Sequence changes in an antibody Fv designed against mL67

The target is large ribosomal subunit protein mL67 (mhr1) of Schizosaccharomyces pombe: MLEKNKYLYIFRHIQTNQVLLSQGNVLKKTALFQLPYPLQKPVAPNGMRPAKLRKDHWVPLLKVEFPNESMFQSVFMQLLNYRKYRSVQPLTSDLLKLPIPVRRRKIMRQEVPNTIADLADILNKEKFPENSVRLQLSDKSDSEYADWPPSVQIDSEEIKLSRGFREKTTVDEAR

The starting Fv, with its heavy (HC) and light (LC) chains, is: VH: QVTLKESGPTLVKPTQTLTLTCTFSGFSLSTYGVGVAWIRQPPGKALEWLAHIDWDDDKRYYPALKNRLTITKDTSKNQVVLTMTNMDPVDTATYYCARIRYYDASGYFDYWGQGTLVTVSS VL: EIVLTQSPDFQSVTPKEKVTITCRASQSIGSYIHWYQQKPDQYPKLLIKYASQSFSGVPSRFSGSGSGTDFTLTINSLEAEDAATYYCQQYDSLPLTFGQGTKVEIK

Predicted starting complex, target first:
Amino acid sequence: MLEKNKYLYIFRHIQTNQVLLSQGNVLKKTALFQLPYPLQKPVAPNGMRPAKLRKDHWVPLLKVEFPNESMFQSVFMQLLNYRKYRSVQPLTSDLLKLPIPVRRRKIMRQEVPNTIADLADILNKEKFPENSVRLQLSDKSDSEYADWPPSVQIDSEEIKLSRGFREKTTVDEAR
Amino acid sequence: QVTLKESGPTLVKPTQTLTLTCTFSGFSLSTYGVGVAWIRQPPGKALEWLAHIDWDDDKRYYPALKNRLTITKDTSKNQVVLTMTNMDPVDTATYYCARIRYYDASGYFDYWGQGTLVTVSS
Amino acid sequence: EIVLTQSPDFQSVTPKEKVTITCRASQSIGSYIHWYQQKPDQYPKLLIKYASQSFSGVPSRFSGSGSGTDFTLTINSLEAEDAATYYCQQYDSLPLTFGQGTKVEIK
């Protein structure tokens, strides 16, 4: 494909609330490398080894349309850096006091709000023109996780789930 | 446009119960990842966290004062109330309410009220 | 309970000079420390979150660094309006605690 991508797609795991960032509306198996790598065997408390992609376990969380590919690439790389920064931080002492299964669930449930807050922080620091960034959510209440700059236009329509791993495309919606 | 404002008595006698109300606007306590905290500052001294209540009604108190403190919220009125029993002159301080914002399992106070001085004396 | 010890308690600094304030935690707290500015007779205002992340609207002359037990707030070139008391605060574990404060004034 010769067209330059200007769309960010974020997926959420239906059970764990873990998050994957994608340049396309279909997740590739290589996206699983974004998940924490286990420190020891068996699986570490907050980590999961990369596994086969279960397409029916990942649903759309949000989609962002940027003015151009350069802005998309900048924001995408910054989001990855925010996640990396968090992954190298030691856990809080209060988290470490929890039993491992409880701790793991609590850490994973923070991924959705943390990612949305990261996106908003990046967009608040960028100097994009007013209403130049279109945000569409699967659940509009998720926009409440953060304060959005004037550059962001939140779409009134929610993303419709079409099937498992794939978002509904313009062709699919025409049906 | 997040604002918070403290209200309540400015003079309390020893042994009485203090009730302070935080009225806020520009956010709701139904919003994930926020809460409202009470923090006090005795004249010329450091800040001391007392309690906070989160969007999911989770309540936390400074352990040494837990038996004297009660924090509640009224989401429909955008209010948080702190009750502190058995007031003593050492409790004389400016009392602030502040919004706590959570990120990555930790929290910080991004918006504060102007504070209200509470004096405890006979 | 985590004790935060700030140094120095007081600093008188020539305008345009660099100000360095340290905060030492009694145990490792990762990067879970936040910095506040309180000007005379005002409520505190957030400057730095998570050791090094500037809060929205904070001038670029303010920066933070450190991890573990030793943290630093730096004002690269002191301005007159920066005269204030500065506090660090941790939320690695409850109870939430603040440092005792560092007062900075213009020489």

The site is mostly helical and spans three target stretches: Tyr82 to Leu95, Gln110 to Lys125, and the acidic Glu144 to Asp147. Binder residues are labelled HC or LC, and unlabelled residues are the target's. Numbering is sequential along each chain. All structures and effects come from computation, not experiment.

Round 1 changes HC tyrosine 102 to tryptophan, at a CDR-H3 position with no stable target contact. Predicted binding goes up, and this becomes the parent sequence. The tryptophan finds no lasting partner either, so the contacts do not explain the gain.

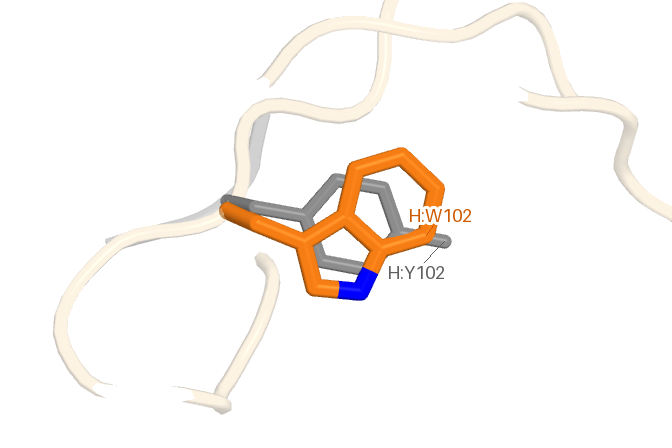
HC tyrosine 102 to tryptophan, old side chain in gray and new in orange, with no target residue (blue in close-ups) near enough to draw. Each close-up shows one of several predicted models, with close polar atoms joined by dashes; some don't hold up in repeat predictions, and the text doesn't count them.

Round 2 changes HC tyrosine 32 to tryptophan, tryptophan 102 to tyrosine and alanine 105 to serine. HC Tyr32 rests on Pro113 and Tyr145, and HC Ala105 on Leu95. Predicted affinity is roughly retained, and the parent sequence stays. HC Trp32 lies against Arg109, Gln110 and Pro113, and HC Ser105 hydrogen-bonds to Gln110. Gains and losses may cancel.

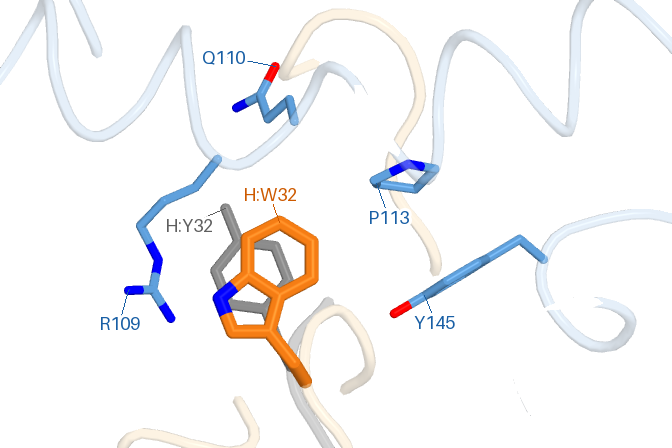
HC tyrosine 32 to tryptophan near Arg109, Gln110, Pro113 and Tyr145, with the old binder overlaid on the new pose.

Round 3 changes HC tryptophan 102 to tyrosine, tyrosine 103 to tryptophan and alanine 105 to serine. HC Tyr103 hydrogen-bonds to Arg86 and Asp118 and sits against Asn114 and Ala117. The consequence is greatly weakened predicted binding, and the changes are dropped. HC Trp103 still bonds to Asp118 but only leans on Arg86 and Tyr85. Losing the hydroxyl that bridges two charged residues is the likeliest cause, though it is not tested alone.

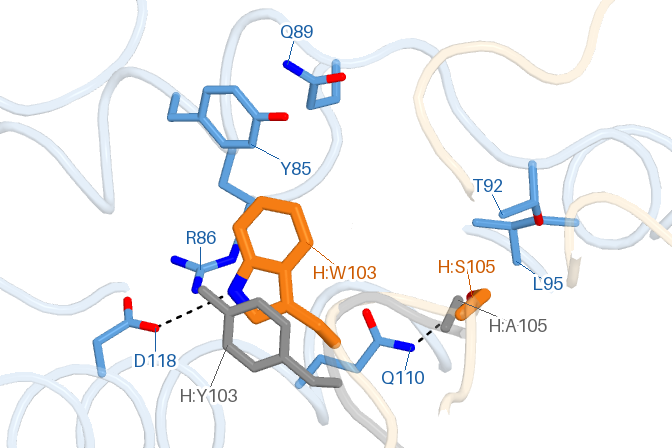
HC tyrosine 103 to tryptophan and alanine 105 to serine, with Tyr85, Arg86, Leu95, Gln110 and Asp118.

Round 4 changes only HC alanine 105 to serine, where the methyl group touches Leu95. Think of it as an upgrade to predicted binding, and it is carried forward. The serine bonds to Gln110 through both backbone and side chain, so a small hydroxyl probably suits the neighbouring amide.

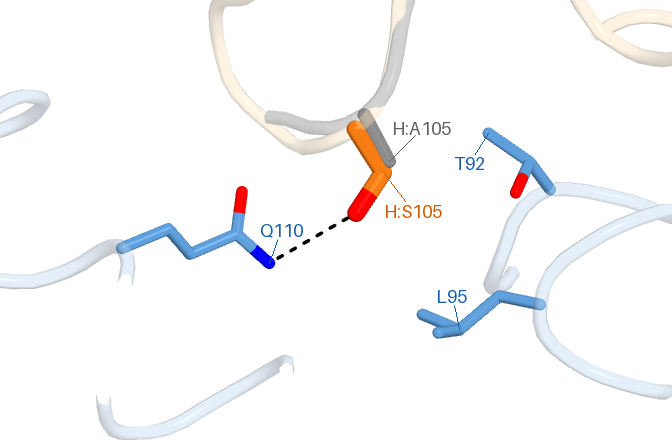
HC alanine 105 to serine, with Thr92, Leu95 and Gln110.

Round 5 changes HC tyrosine 32 to aspartate, tyrosine 103 to glutamate and serine 105 to glutamine. The old residues hold the Pro113 patch, the Arg86 and Asp118 pair, and Gln110, respectively. In predicted binding, the advantage goes heavily to the parent sequence, which stays. The variant has no reliable pose, plausibly because two aromatic anchors become acids facing an already acidic surface.

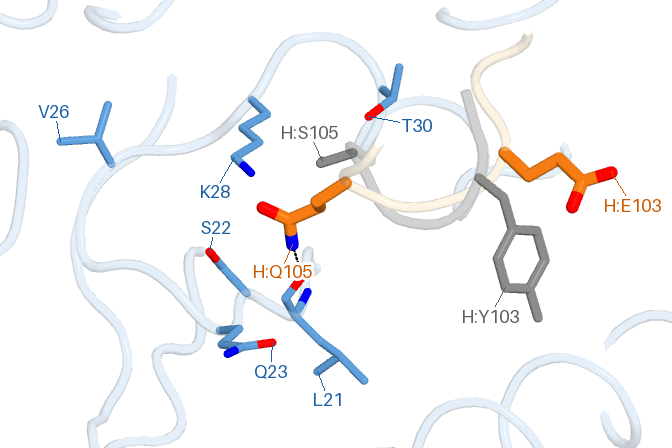
HC serine 105 to glutamine and tyrosine 103 to glutamate near Leu21, Gln23, Val26 and Lys28, with the old binder overlaid on the new pose.

Round 6 changes HC threonine 31 to lysine and tryptophan 102 to tyrosine. The threonine hydrogen-bonds to Glu144. Computed affinity falls sharply, and neither change is kept. HC Lys31 forms salt bridges with Asp139 and Asp142, the pose shifts, and LC Ser31 loses its bonds to Tyr85 and Gln89. In this background, the new charge pairs may pull the Fv out of position.

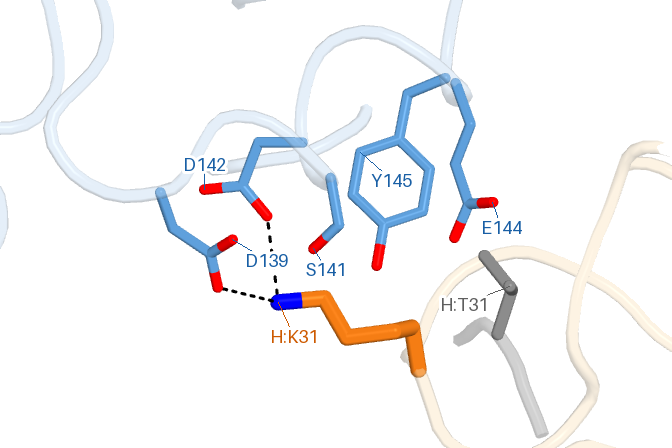
HC threonine 31 to lysine, with Asp139, Ser141, Asp142, Glu144 and Tyr145.

Round 7 changes HC tryptophan 102 to leucine, serine 105 to tyrosine and tyrosine 111 to leucine. HC Ser105 bonds to Gln110, and HC Tyr111 to Asp147. Predicted binding goes far down, so the parent sequence stands. HC Tyr105 reaches Leu95, Lys106 and Gln110, neither leucine engages the target, and HC Tyr103 loses Arg86 and Asn114. The added bulk may dislodge the loop.

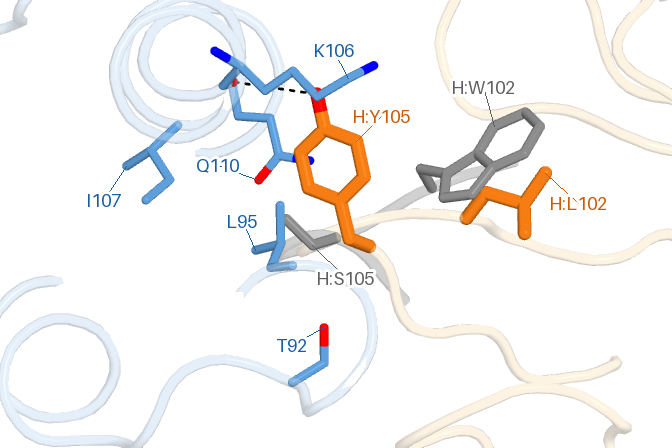
HC serine 105 to tyrosine and tryptophan 102 to leucine, with Leu95, Lys106 and Gln110.

Round 8 changes HC threonine 31 to lysine, tyrosine 32 to tryptophan and tryptophan 102 to tyrosine, plus LC serine 31 to tyrosine and glutamine 53 to arginine. LC Ser31 bonds to Tyr85 and Gln89, while LC Gln53 only grazes Tyr82, Asp121 and Lys125. Predicted affinity improves, making this the parent sequence. LC Arg53 lies on Tyr82 and forms a salt bridge with Asp118, and LC Tyr31 covers Tyr85 and Gln89. HC Lys31 bonds to Ser141, and HC Trp32 meets Gln110, Pro113 and Tyr145. Both round 6 changes are present, so the other three together outweigh them, perhaps by anchoring the LC.

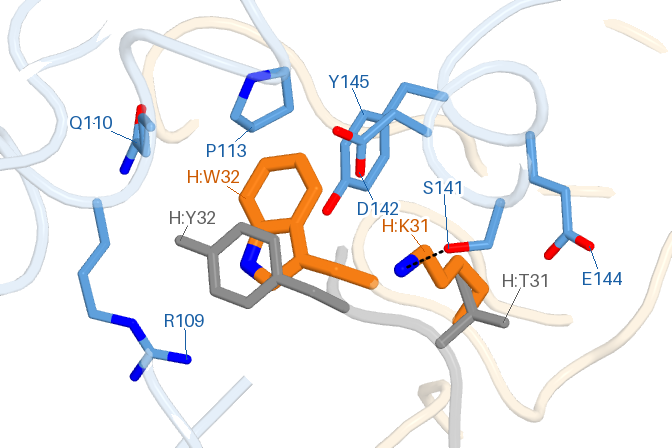
HC tyrosine 32 to tryptophan and threonine 31 to lysine, with Gln110, Pro113, Ser141, Glu144 and Tyr145.

Round 9 changes HC arginine 99 to lysine, plus LC serine 28 to threonine, glycine 30 to serine and tyrosine 32 to glutamate. HC Arg99 pairs with Asp147, and LC Tyr32 bonds to the Pro90 backbone while covering Leu91 and Thr92. The other two make only glancing contact. The result is weaker predicted binding, and nothing is kept. LC Ser30 takes over the Pro90 bond, but LC Glu32 scarcely reaches Thr92, and both HC Lys99 and HC Arg101 lack bridges to Asp147. The lost ring and salt bridges could each contribute.

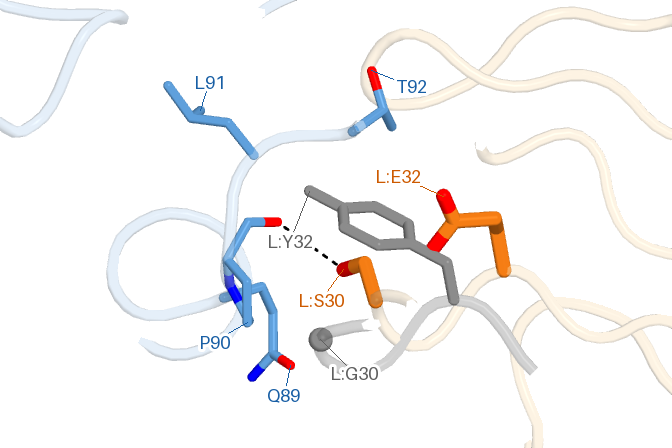
LC tyrosine 32 to glutamate and glycine 30 to serine, with Gln89, Pro90, Leu91 and Thr92.

Round 10 changes HC tryptophan 32 to tyrosine, aspartate 54 to tyrosine and tyrosine 108 to tryptophan. Only HC Trp32 has consistent partners: Gln110, Pro113 and Tyr145. The set is about neutral for predicted binding and is not adopted. HC Tyr32 keeps Pro113 and Tyr145, suggesting either ring serves, and the other two remain unengaged.

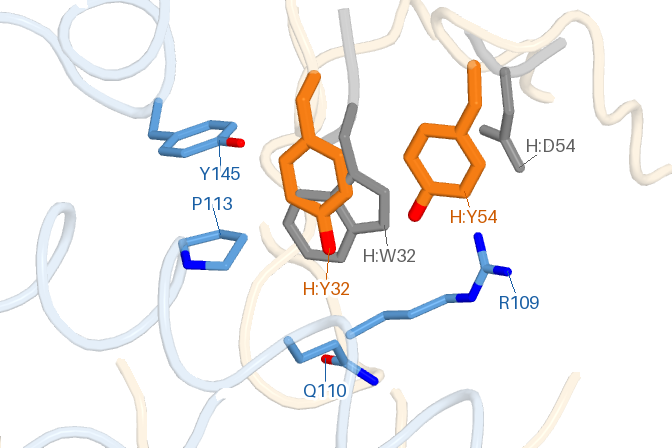
HC tryptophan 32 to tyrosine and aspartate 54 to tyrosine, with Arg109, Gln110, Pro113 and Tyr145.

Round 11 changes HC tryptophan 32 to tyrosine, aspartate 54 to tyrosine and serine 106 to glutamate. The serine has no regular target contact. The predicted advantage probably lies with the parent sequence, which stays. The glutamate finds no partner, the pose moves, and HC Arg99 and HC Arg101 lose their bridges to Asp147, which may account for any decline.

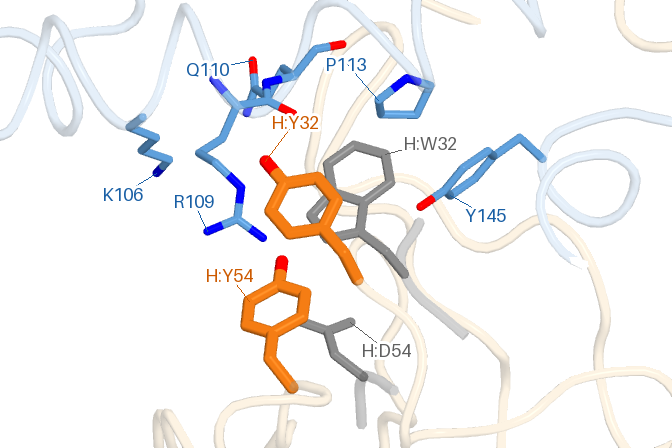
HC tryptophan 32 to tyrosine and aspartate 54 to tyrosine, with Lys106, Arg109, Pro113 and Tyr145.

Round 12 changes HC tryptophan 32 to tyrosine, aspartate 54 to tyrosine and isoleucine 100 to leucine, plus LC phenylalanine 55 to isoleucine. Again only HC Trp32 steadily touches the target. Modelled affinity rises, and all four enter the parent sequence. LC Ile55 brushes Lys125, while HC Leu100 and HC Tyr54 make no firm contact. Elsewhere HC Tyr102 meets Gln110, the LC Tyr50 backbone bonds to Tyr85, and LC Arg53 bonds to the Tyr82 backbone. The benefit looks indirect and cannot be assigned to one change.

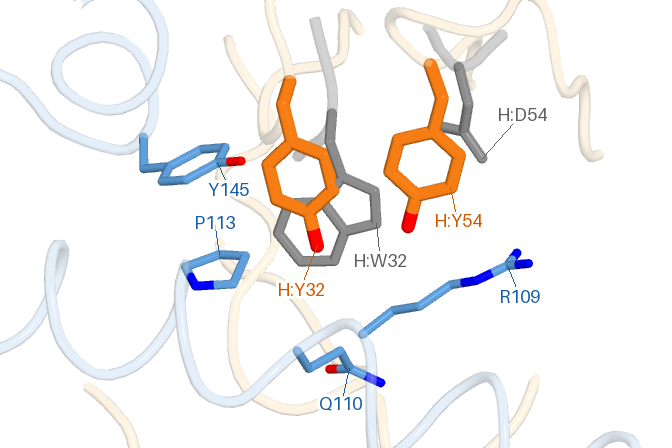
HC tryptophan 32 to tyrosine and aspartate 54 to tyrosine, with Arg109, Gln110, Pro113 and Tyr145.

Round 13 changes HC serine 30 to asparagine and LC isoleucine 55 to phenylalanine. The serine has no stable partner, and the isoleucine just reaches Lys125. Predicted binding stays about level, and the parent sequence is unchanged. Neither new residue engages the target, and the tie suggests that LC Ile55 is not essential.

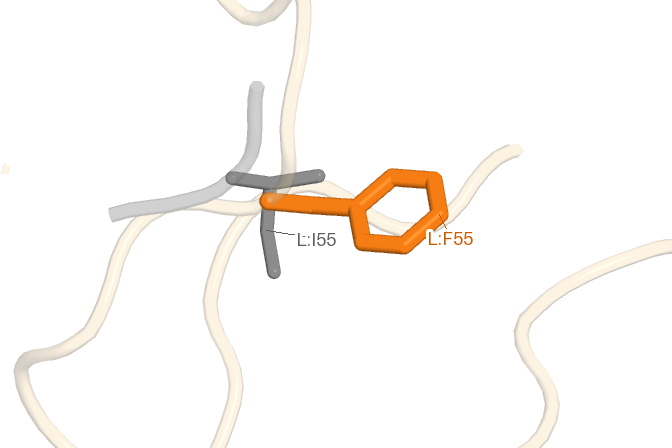
LC isoleucine 55 to phenylalanine, with no target residue near enough to draw.

Round 14 changes LC aspartate 92 to threonine. The aspartate touches Thr92 and bonds to Ser93 and, backbone to backbone, Asp94. Expected affinity is about retained, and the change is not kept. The threonine holds only a backbone bond to Ser93, and both Asp147 bridges disappear. New links from HC Tyr54 and HC Arg60 to Asp94, and HC Asp58 to Lys97, may compensate.

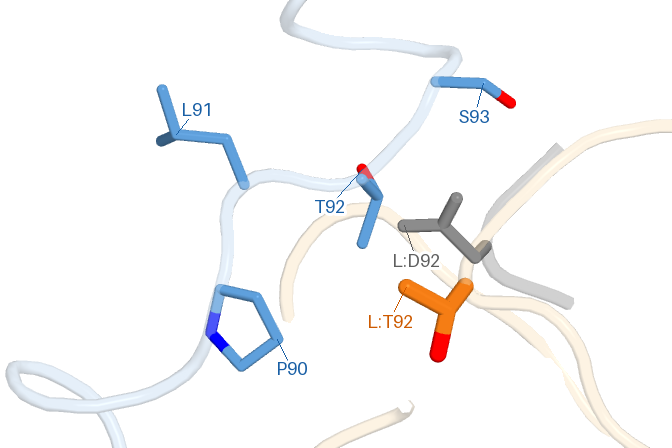
LC aspartate 92 to threonine, with Pro90, Leu91, Thr92 and Ser93.

The best design comes from round 12, has a confidently modelled interface, and is predicted to bind far better than the start: VH: QVTLKESGPTLVKPTQTLTLTCTFSGFSLSKYGVGVAWIRQPPGKALEWLAHIYWDDDKRYYPALKNRLTITKDTSKNQVVLTMTNMDPVDTATYYCARLRYYDSSGYFDYWGQGTLVTVSS VL: EIVLTQSPDFQSVTPKEKVTITCRASQSIGYYIHWYQQKPDQYPKLLIKYASRSISGVPSRFSGSGSGTDFTLTINSLEAEDAATYYCQQYDSLPLTFGQGTKVEIK

It differs from the start at HC Lys31, HC Tyr54, HC Leu100, HC Ser105, LC Tyr31, LC Arg53 and LC Ile55.

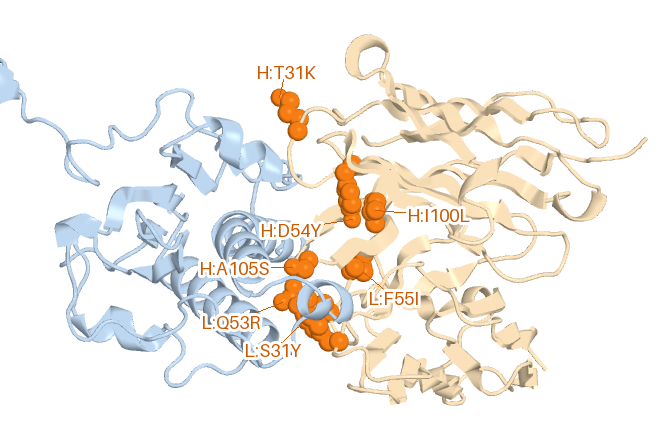
The final complex, target in pale blue and binder in pale orange, with side chains that differ from the start as orange spheres.

The predictions favor a CDR-H3 with tyrosine at HC 103 to bridge Arg86 and Asp118, a small hydroxyl at HC 105 for Gln110, and arginines at HC 99 and 101 facing Asp147. Around it, they favor aromatic rings at HC 32 over Pro113 and Tyr145, and at LC 31 and 32 along Tyr85 to Thr92, with arginine at LC 53 near Asp118. Of these, only HC Ser105 is tested alone. LC 92 tolerates aspartate or threonine. The combined changes argue against replacing the contacting tyrosines with acids, enlarging HC 103 or 105, and adding charges that come with a shifted pose, even when new salt bridges form.